Student: A tyrosine on one of the target's helices stands out at this site, offering a binder a broad aromatic face. The target is a putative CBS domain containing membrane protein from Microthrixaceae.

Its sequence: MELAGSAVQRTLGGMSDKAAPSISEVMTTEVITADRSQALSEVYDLFESRNIHHLPVMDGQKPVGMVSASDVLRLVYDIEDPTDRMMRSMLDHQFNIDDAMTADLDTLTVDATVRDAADRLSGGDYHSVVVIDAVGHLAGIVTSTDLIRYLRDHV

The starting minibinder, 93 residues long: GEEEEDSDLSRLLRFFRRLGDGETGEEARREYEENIRRLRDRYADDERARAAIDEFDRAFYRFFDGDADRDEFQSAVLRFIQALVRARDERRR

Co-folded model of the target and the binder:
Amino acid sequence: MELAGSAVQRTLGGMSDKAAPSISEVMTTEVITADRSQALSEVYDLFESRNIHHLPVMDGQKPVGMVSASDVLRLVYDIEDPTDRMMRSMLDHQFNIDDAMTADLDTLTVDATVRDAADRLSGGDYHSVVVIDAVGHLAGIVTSTDLIRYLRDHV
Amino acid sequence: GEEEEDSDLSRLLRFFRRLGDGETGEEARREYEENIRRLRDRYADDERARAAIDEFDRAFYRFFDGDADRDEFQSAVLRFIQALVRARDERRR
């Protein structure tokens, strides 16, 4: 009884061995962000209204952190008998964005490749990769979904 | 009643925390199904709450089946908690 070698080896198209696509071809450039001074309840509302998973935190034009829905959940999991008002009051008066965000950003520059972004995202964290320009300002964001969408559209 | 409803929401929050910490498998799926059944019974007459429950149920199985990653699932959890808290506040009025 033989086993058919049907391993379909599908590399990510031209990304694997030729001119790797620039990260700018896959990144989201109209990025919803939070200002570092915003109330955390505003971040809470953005996750509901925008169907986003991660939100860069900005100090001026410079990204200084990332906040995720998981980060907000960690702050609300222990609330006993929560109401909408209690959640908002707690988020605004007992915490600030710095309490929720991850400040050690992994960043890539606009001249990075899709492979560079894939390497970062495949490393175990489920965070977005923040893309910055030459002066350190936010240029865009890349998620695993962006990479998968790019692959879908180019295979 | 009121105490049962309050206990259910607090218990649900702790359950989602455990799922987010990686406590998955057959026992977690069974516990999920018990929780969702109770919520459907509790909110049977609330069209908006029913829709939120249905939406979350789809998100849970996408996650359980490996079609959604953890970040997508945690976003769905947050949105679901937001919907449930609002539905609960509306019932108390």

Tutor: That tyrosine is Y77, and it meets the binder's helix 1, while helix 4 supplies the rest of the interface. All structures and substitution effects here are computed, not measured.

Student: Does L78->A make this a better binder?

Tutor: No, a far worse one is predicted. On helix 4, L78 nestles among target Y44, F47, A69, V72 and L73. With alanine, no reliable binding arrangement emerges, probably because a methyl group cannot fill that hydrophobic pocket.

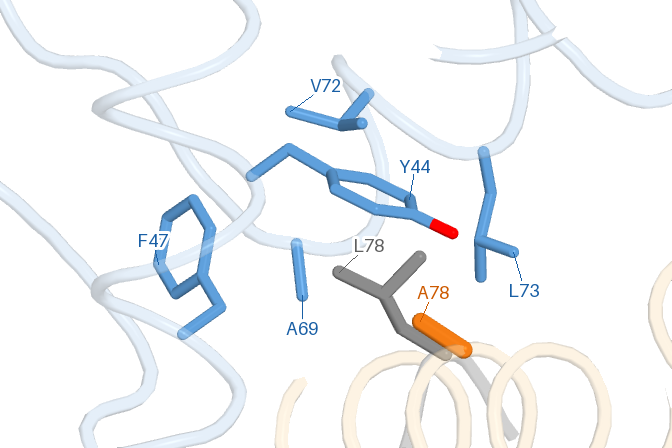
L78->A overlaid on the earlier pose, with the old side chain gray, the new one orange, and target Y44, F47, A69, V72 and L73 blue. The close-ups each come from a single predicted structure, whose polar contacts are dashed; only those that persist from model to model count as bonds in the text.

Student: Would L9->Y improve, impair or maintain binding?

Tutor: It likely improves it, giving the best design so far. On helix 1, leucine touches target P82, while tyrosine covers D81 too, perhaps because its ring lies well against this loop. Binder S10 also gains a hydrogen bond to target D81, though binder L13 loses target P82.

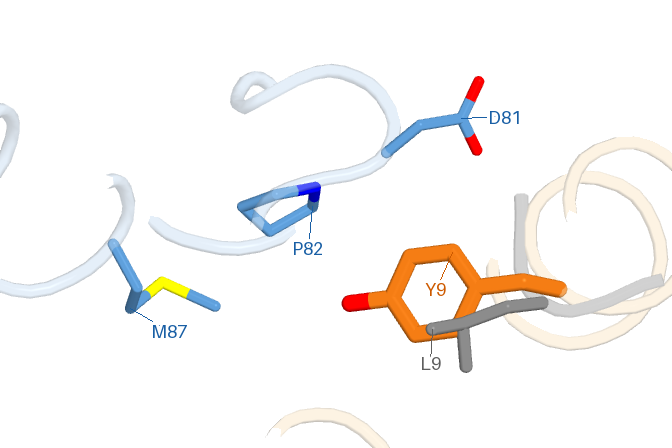
L9->Y with target D81, P82 and M87.

Student: Building on that, is binding diminished by L13->F?

Tutor: Yes, predicted binding falls sharply. L13, on helix 1, now rests against target Y77. Phenylalanine leaves the binder's placement uncertain, suggesting that a rigid, bulky ring fits poorly here.

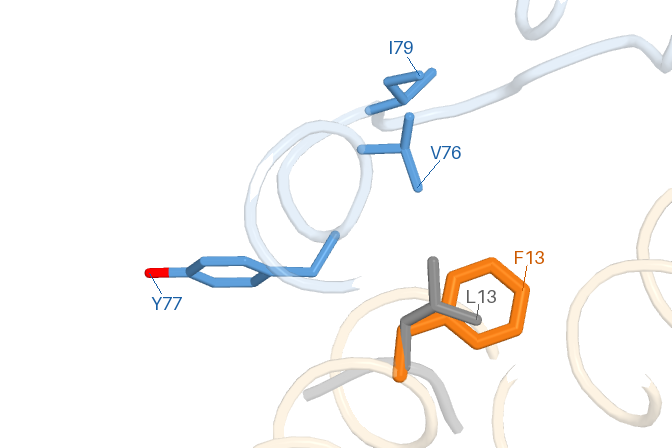
L13->F with target V76, Y77 and I79.

Student: Does R86->M make a better binder?

Tutor: No, a much worse one is expected. R86, on helix 4, forms a salt bridge with target E48, despite lying near the target's positive R88. Methionine yields no dependable complex, so the bridge plausibly outweighs that repulsion.

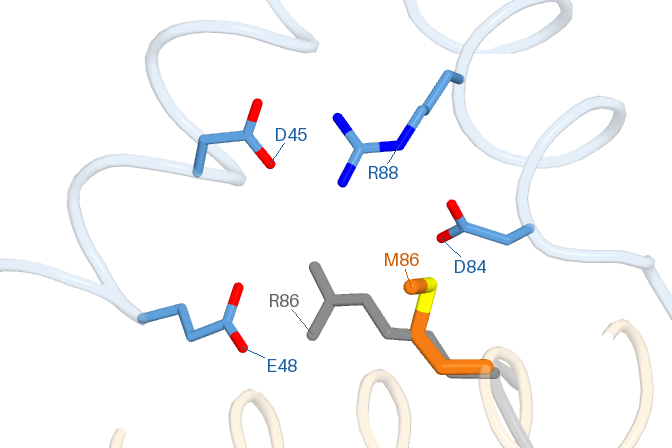
R86->M overlaid on the earlier pose, with target E48, D84 and R88.

Student: What is your estimate for S75->T?

Tutor: It likely improves binding, and joins Y9 in the best design so far. Threonine keeps serine's hydrogen bond from helix 4 to target H53 and adds packing against it, presumably through its extra methyl. Salt bridges also appear from binder R86 and R88 to target D84 and D81, respectively.

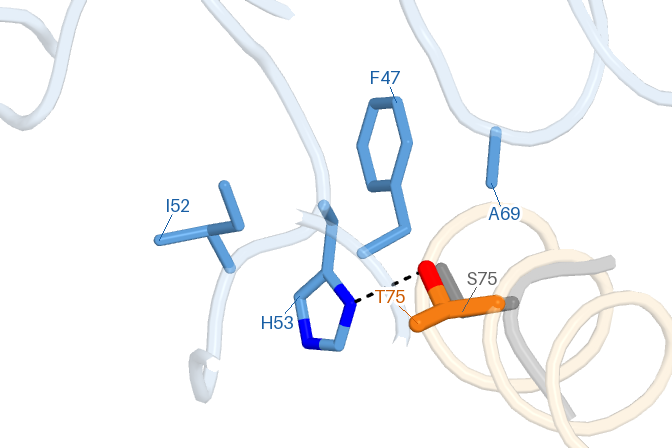
S75->T with target F47, I52, H53 and A69.

Student: Is binding diminished in the D71->H variant?

Tutor: Yes, greatly, by prediction. D71, on helix 4, touches target H54 and hydrogen-bonds to it. With histidine, the binder finds no convincing position; a small acidic group may partner that ring better than another ring does.

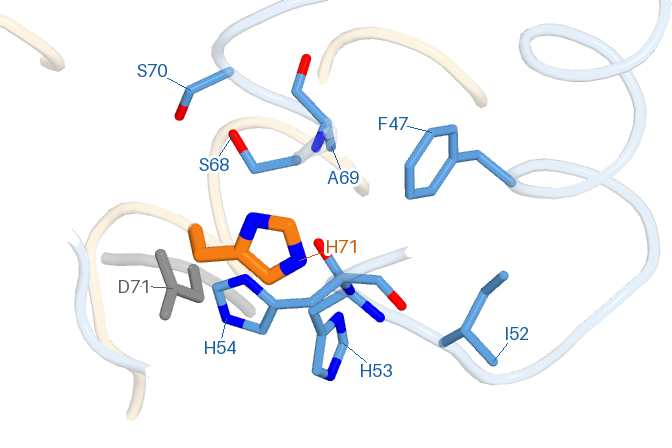
D71->H overlaid on the earlier pose, with target H53, H54 and S70.

Student: Does R17->Y give a better binder?

Tutor: No, the prediction is far worse. R17, on helix 1, lies against target Y77 and pairs with target D78. Tyrosine still touches Y77, reaches target L73 and R74, and hydrogen-bonds to the latter. Losing the original salt bridge may be the cost, but binder R14 picks up D78, so the contacts don't fully explain the drop.

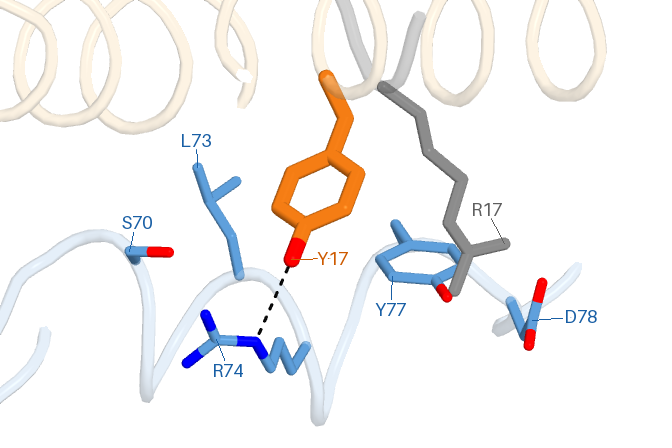
R17->Y with target L73, R74, Y77 and D78.

Student: Would L13->M improve, impair or maintain binding?

Tutor: It likely improves it, so the best design so far now carries Y9, M13 and T75. Methionine keeps leucine's contact with target Y77, and binder I81 now reaches that ring too, although binder R86 loses its bridge to target D84. A flexible chain may settle where phenylalanine cannot.

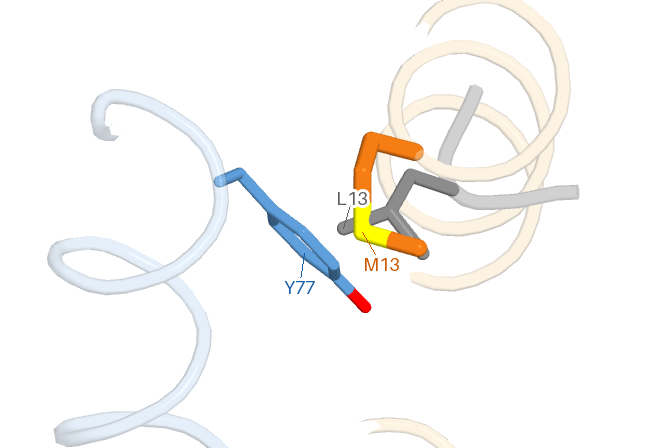
L13->M with target Y77.

Student: Is binding diminished by D71->N?

Tutor: Yes, it is predicted to weaken. Aspartate now touches target H53 and H54, hydrogen-bonding to H54, whereas asparagine only leans on H54. Their sizes are similar, which points to the carboxylate's charge or its ability to accept hydrogen bonds.

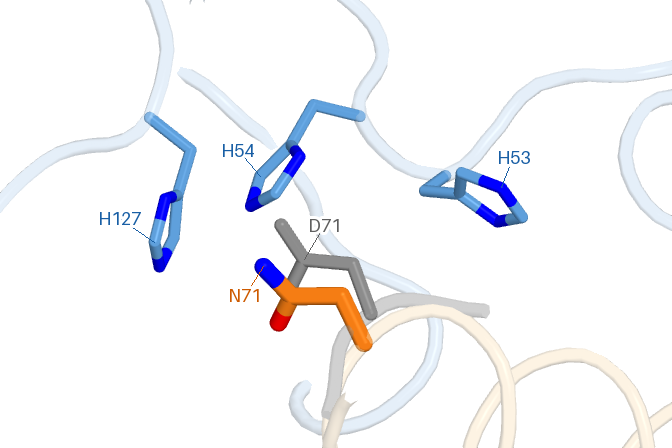
D71->N with target H53, H54 and H127.

Student: Does D69->S make a better binder?

Tutor: No, it is predicted to be about the same, and isn't kept. This binder loop aspartate only grazes target T145, and serine makes no lasting contact, so little seems at stake.

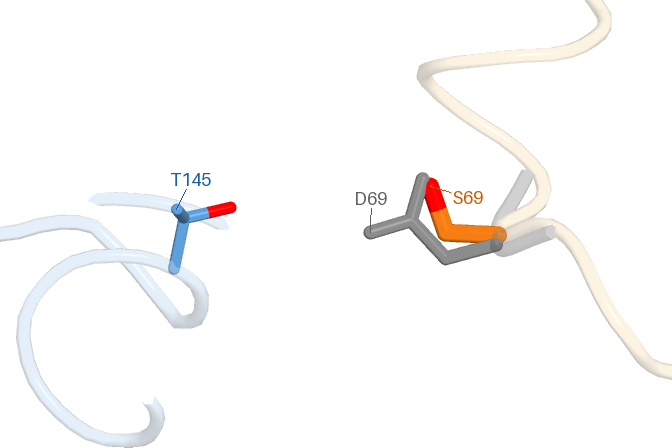
D69->S with target T145.

Student: How do you expect the binder's R88->M to affect binding?

Tutor: It likely maintains it, and arginine stays. On helix 4, methionine still touches target D81 but loses the hydrogen bond to target P82's backbone. Binder R92 gains bonds to the backbones of both, which may compensate.

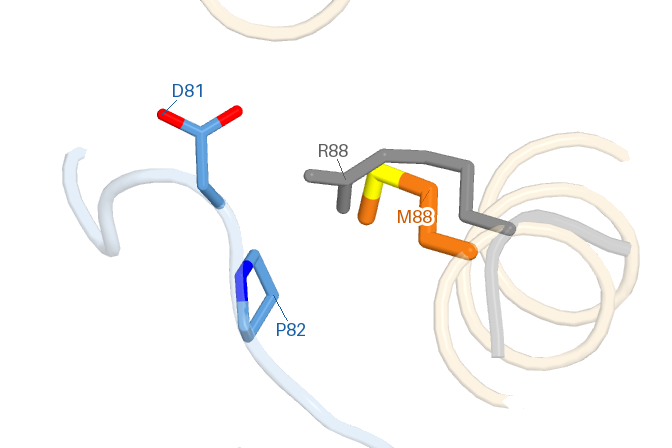
Binder R88->M with target D81 and P82.

Student: Is binding diminished in the Q74->E variant?

Tutor: Yes, modelled binding is weaker. On helix 4, both side chains hydrogen-bond to target S70 and press against it and target L73, so the contacts don't explain this step. Partly burying a charge could be the penalty.

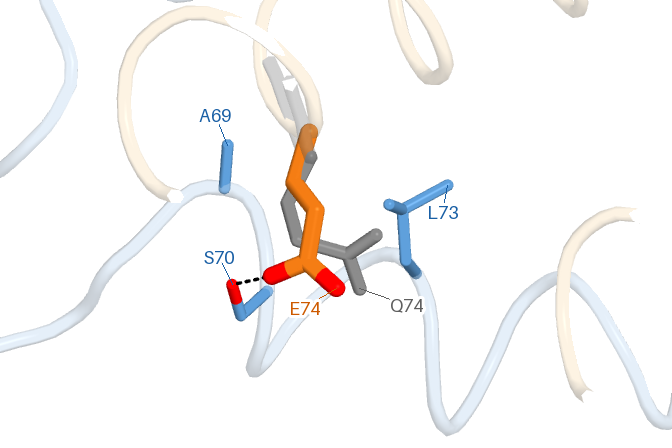
Q74->E with target A69, S70 and L73.

Student: Does D71->F make a better binder?

Tutor: No, a far worse one is predicted, with no trustworthy placement. Phenylalanine cannot reproduce aspartate's hydrogen bond to target H54, and may crowd the neighbouring H53.

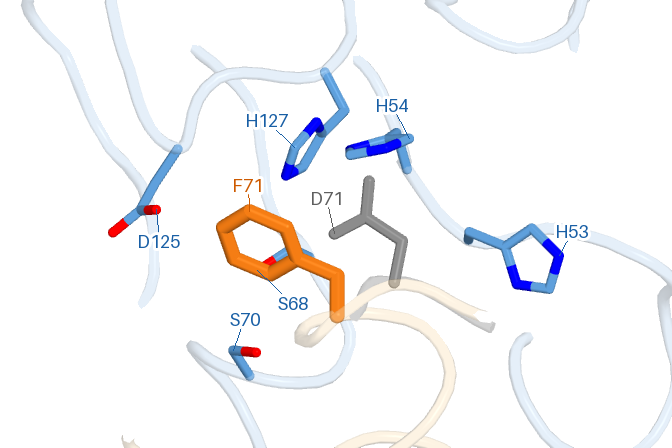
D71->F overlaid on the earlier pose, with target H53, H54 and H127.

Student: Would R70->Y improve, impair or maintain binding?

Tutor: It likely maintains it, and isn't carried forward. In the best design so far, R70 on helix 4 has no persistent target contact. Tyrosine adds a hydrogen bond to target S70, perhaps worth little more than the bonds to water it replaces.

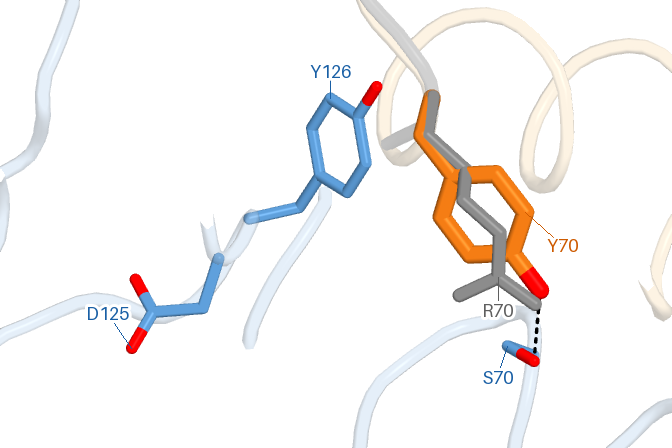
R70->Y with target S70, D125 and Y126.

Student: Is binding diminished by D6->N?

Tutor: No, predicted binding is about level, and D6 stays. This helix 1 aspartate sits against target D81, another negative charge. Asparagine keeps the contact without the repulsion, which suggests that the repulsion costs little.

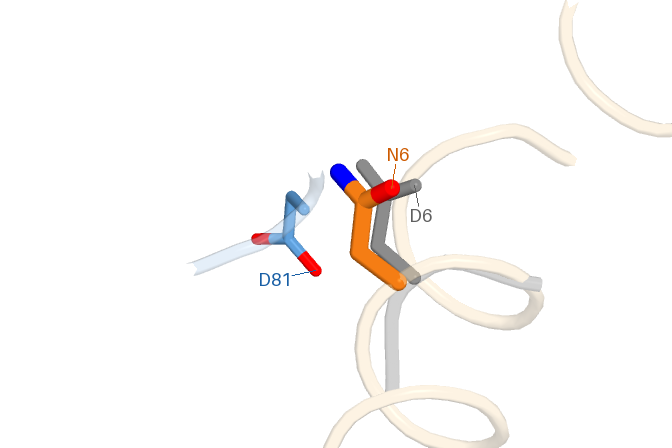
D6->N with target D81.

Student: Does R86->N give a better binder?

Tutor: No, a much worse one is expected, with no well-defined complex. Polar asparagine, like nonpolar methionine, cannot form arginine's salt bridge with target E48, strengthening the case for a long, positive side chain.

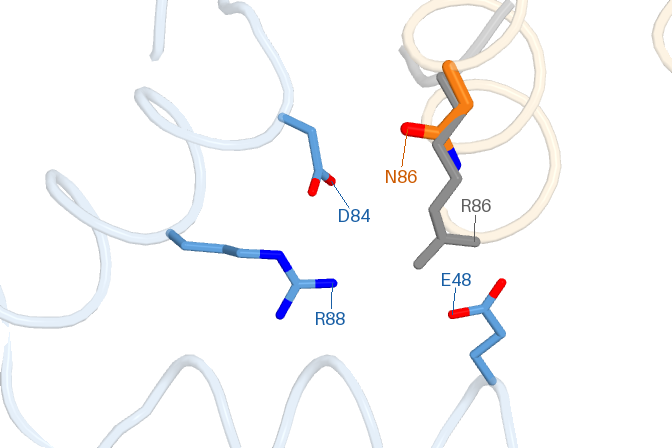
R86->N overlaid on the earlier pose, with target E48, D84 and R88.

Student: What is your estimate for D71->L?

Tutor: It likely impairs binding severely, leaving the binder's position unresolved. Leucine branches like aspartate but offers target H54 no hydrogen bond, so shape alone appears insufficient.

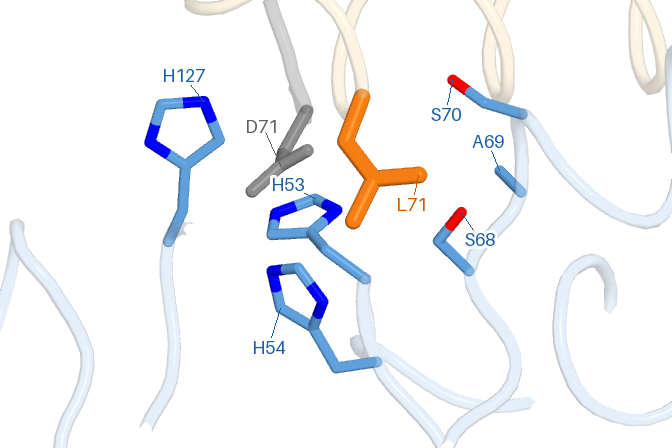
D71->L overlaid on the earlier pose, with target H53, H54 and S70.

Student: Which design comes out best overall?

Tutor: The one carrying L9->Y + L13->M + S75->T, which is predicted to bind far better than the start, with a confidently modelled interface.

Its sequence: GEEEEDSDYSRLMRFFRRLGDGETGEEARREYEENIRRLRDRYADDERARAAIDEFDRAFYRFFDGDADRDEFQTAVLRFIQALVRARDERRR

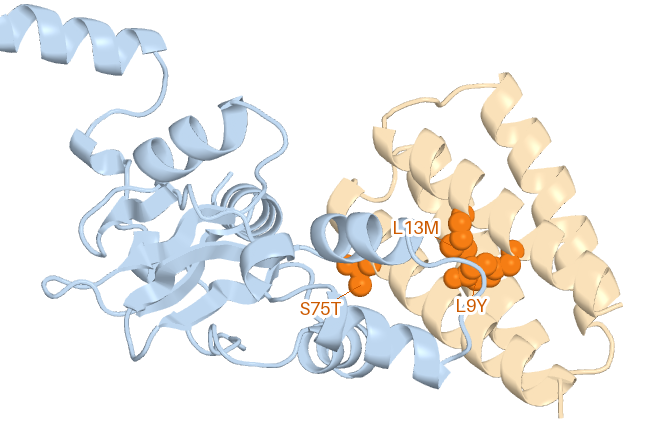
The final complex, with the target pale blue, the binder pale orange, and the substituted side chains Y9, M13 and T75 as orange spheres.

Student: So what does this target want from a binder?

Tutor: On helix 4, the predictions favor a hydrophobic anchor flanked by specific polar partners: leucine at 78 in the pocket around target Y44 and F47, aspartate at 71 for target H54, threonine at 75 for target H53, and arginine at 86 for target E48. Position 74 does better with neutral glutamine than with glutamate.

On helix 1, they favor tyrosine at 9 against target D81 and P82, flexible methionine at 13 against target Y77, and arginine at 17 beside target D78.

They argue against shrinking binder L78, replacing the charged D71 or R86, or putting phenylalanine at 13 or tyrosine at 17. The substitutions tried at binder positions 6, 69, 70 and 88 matter little, and an added contact alone does not ensure better predicted binding.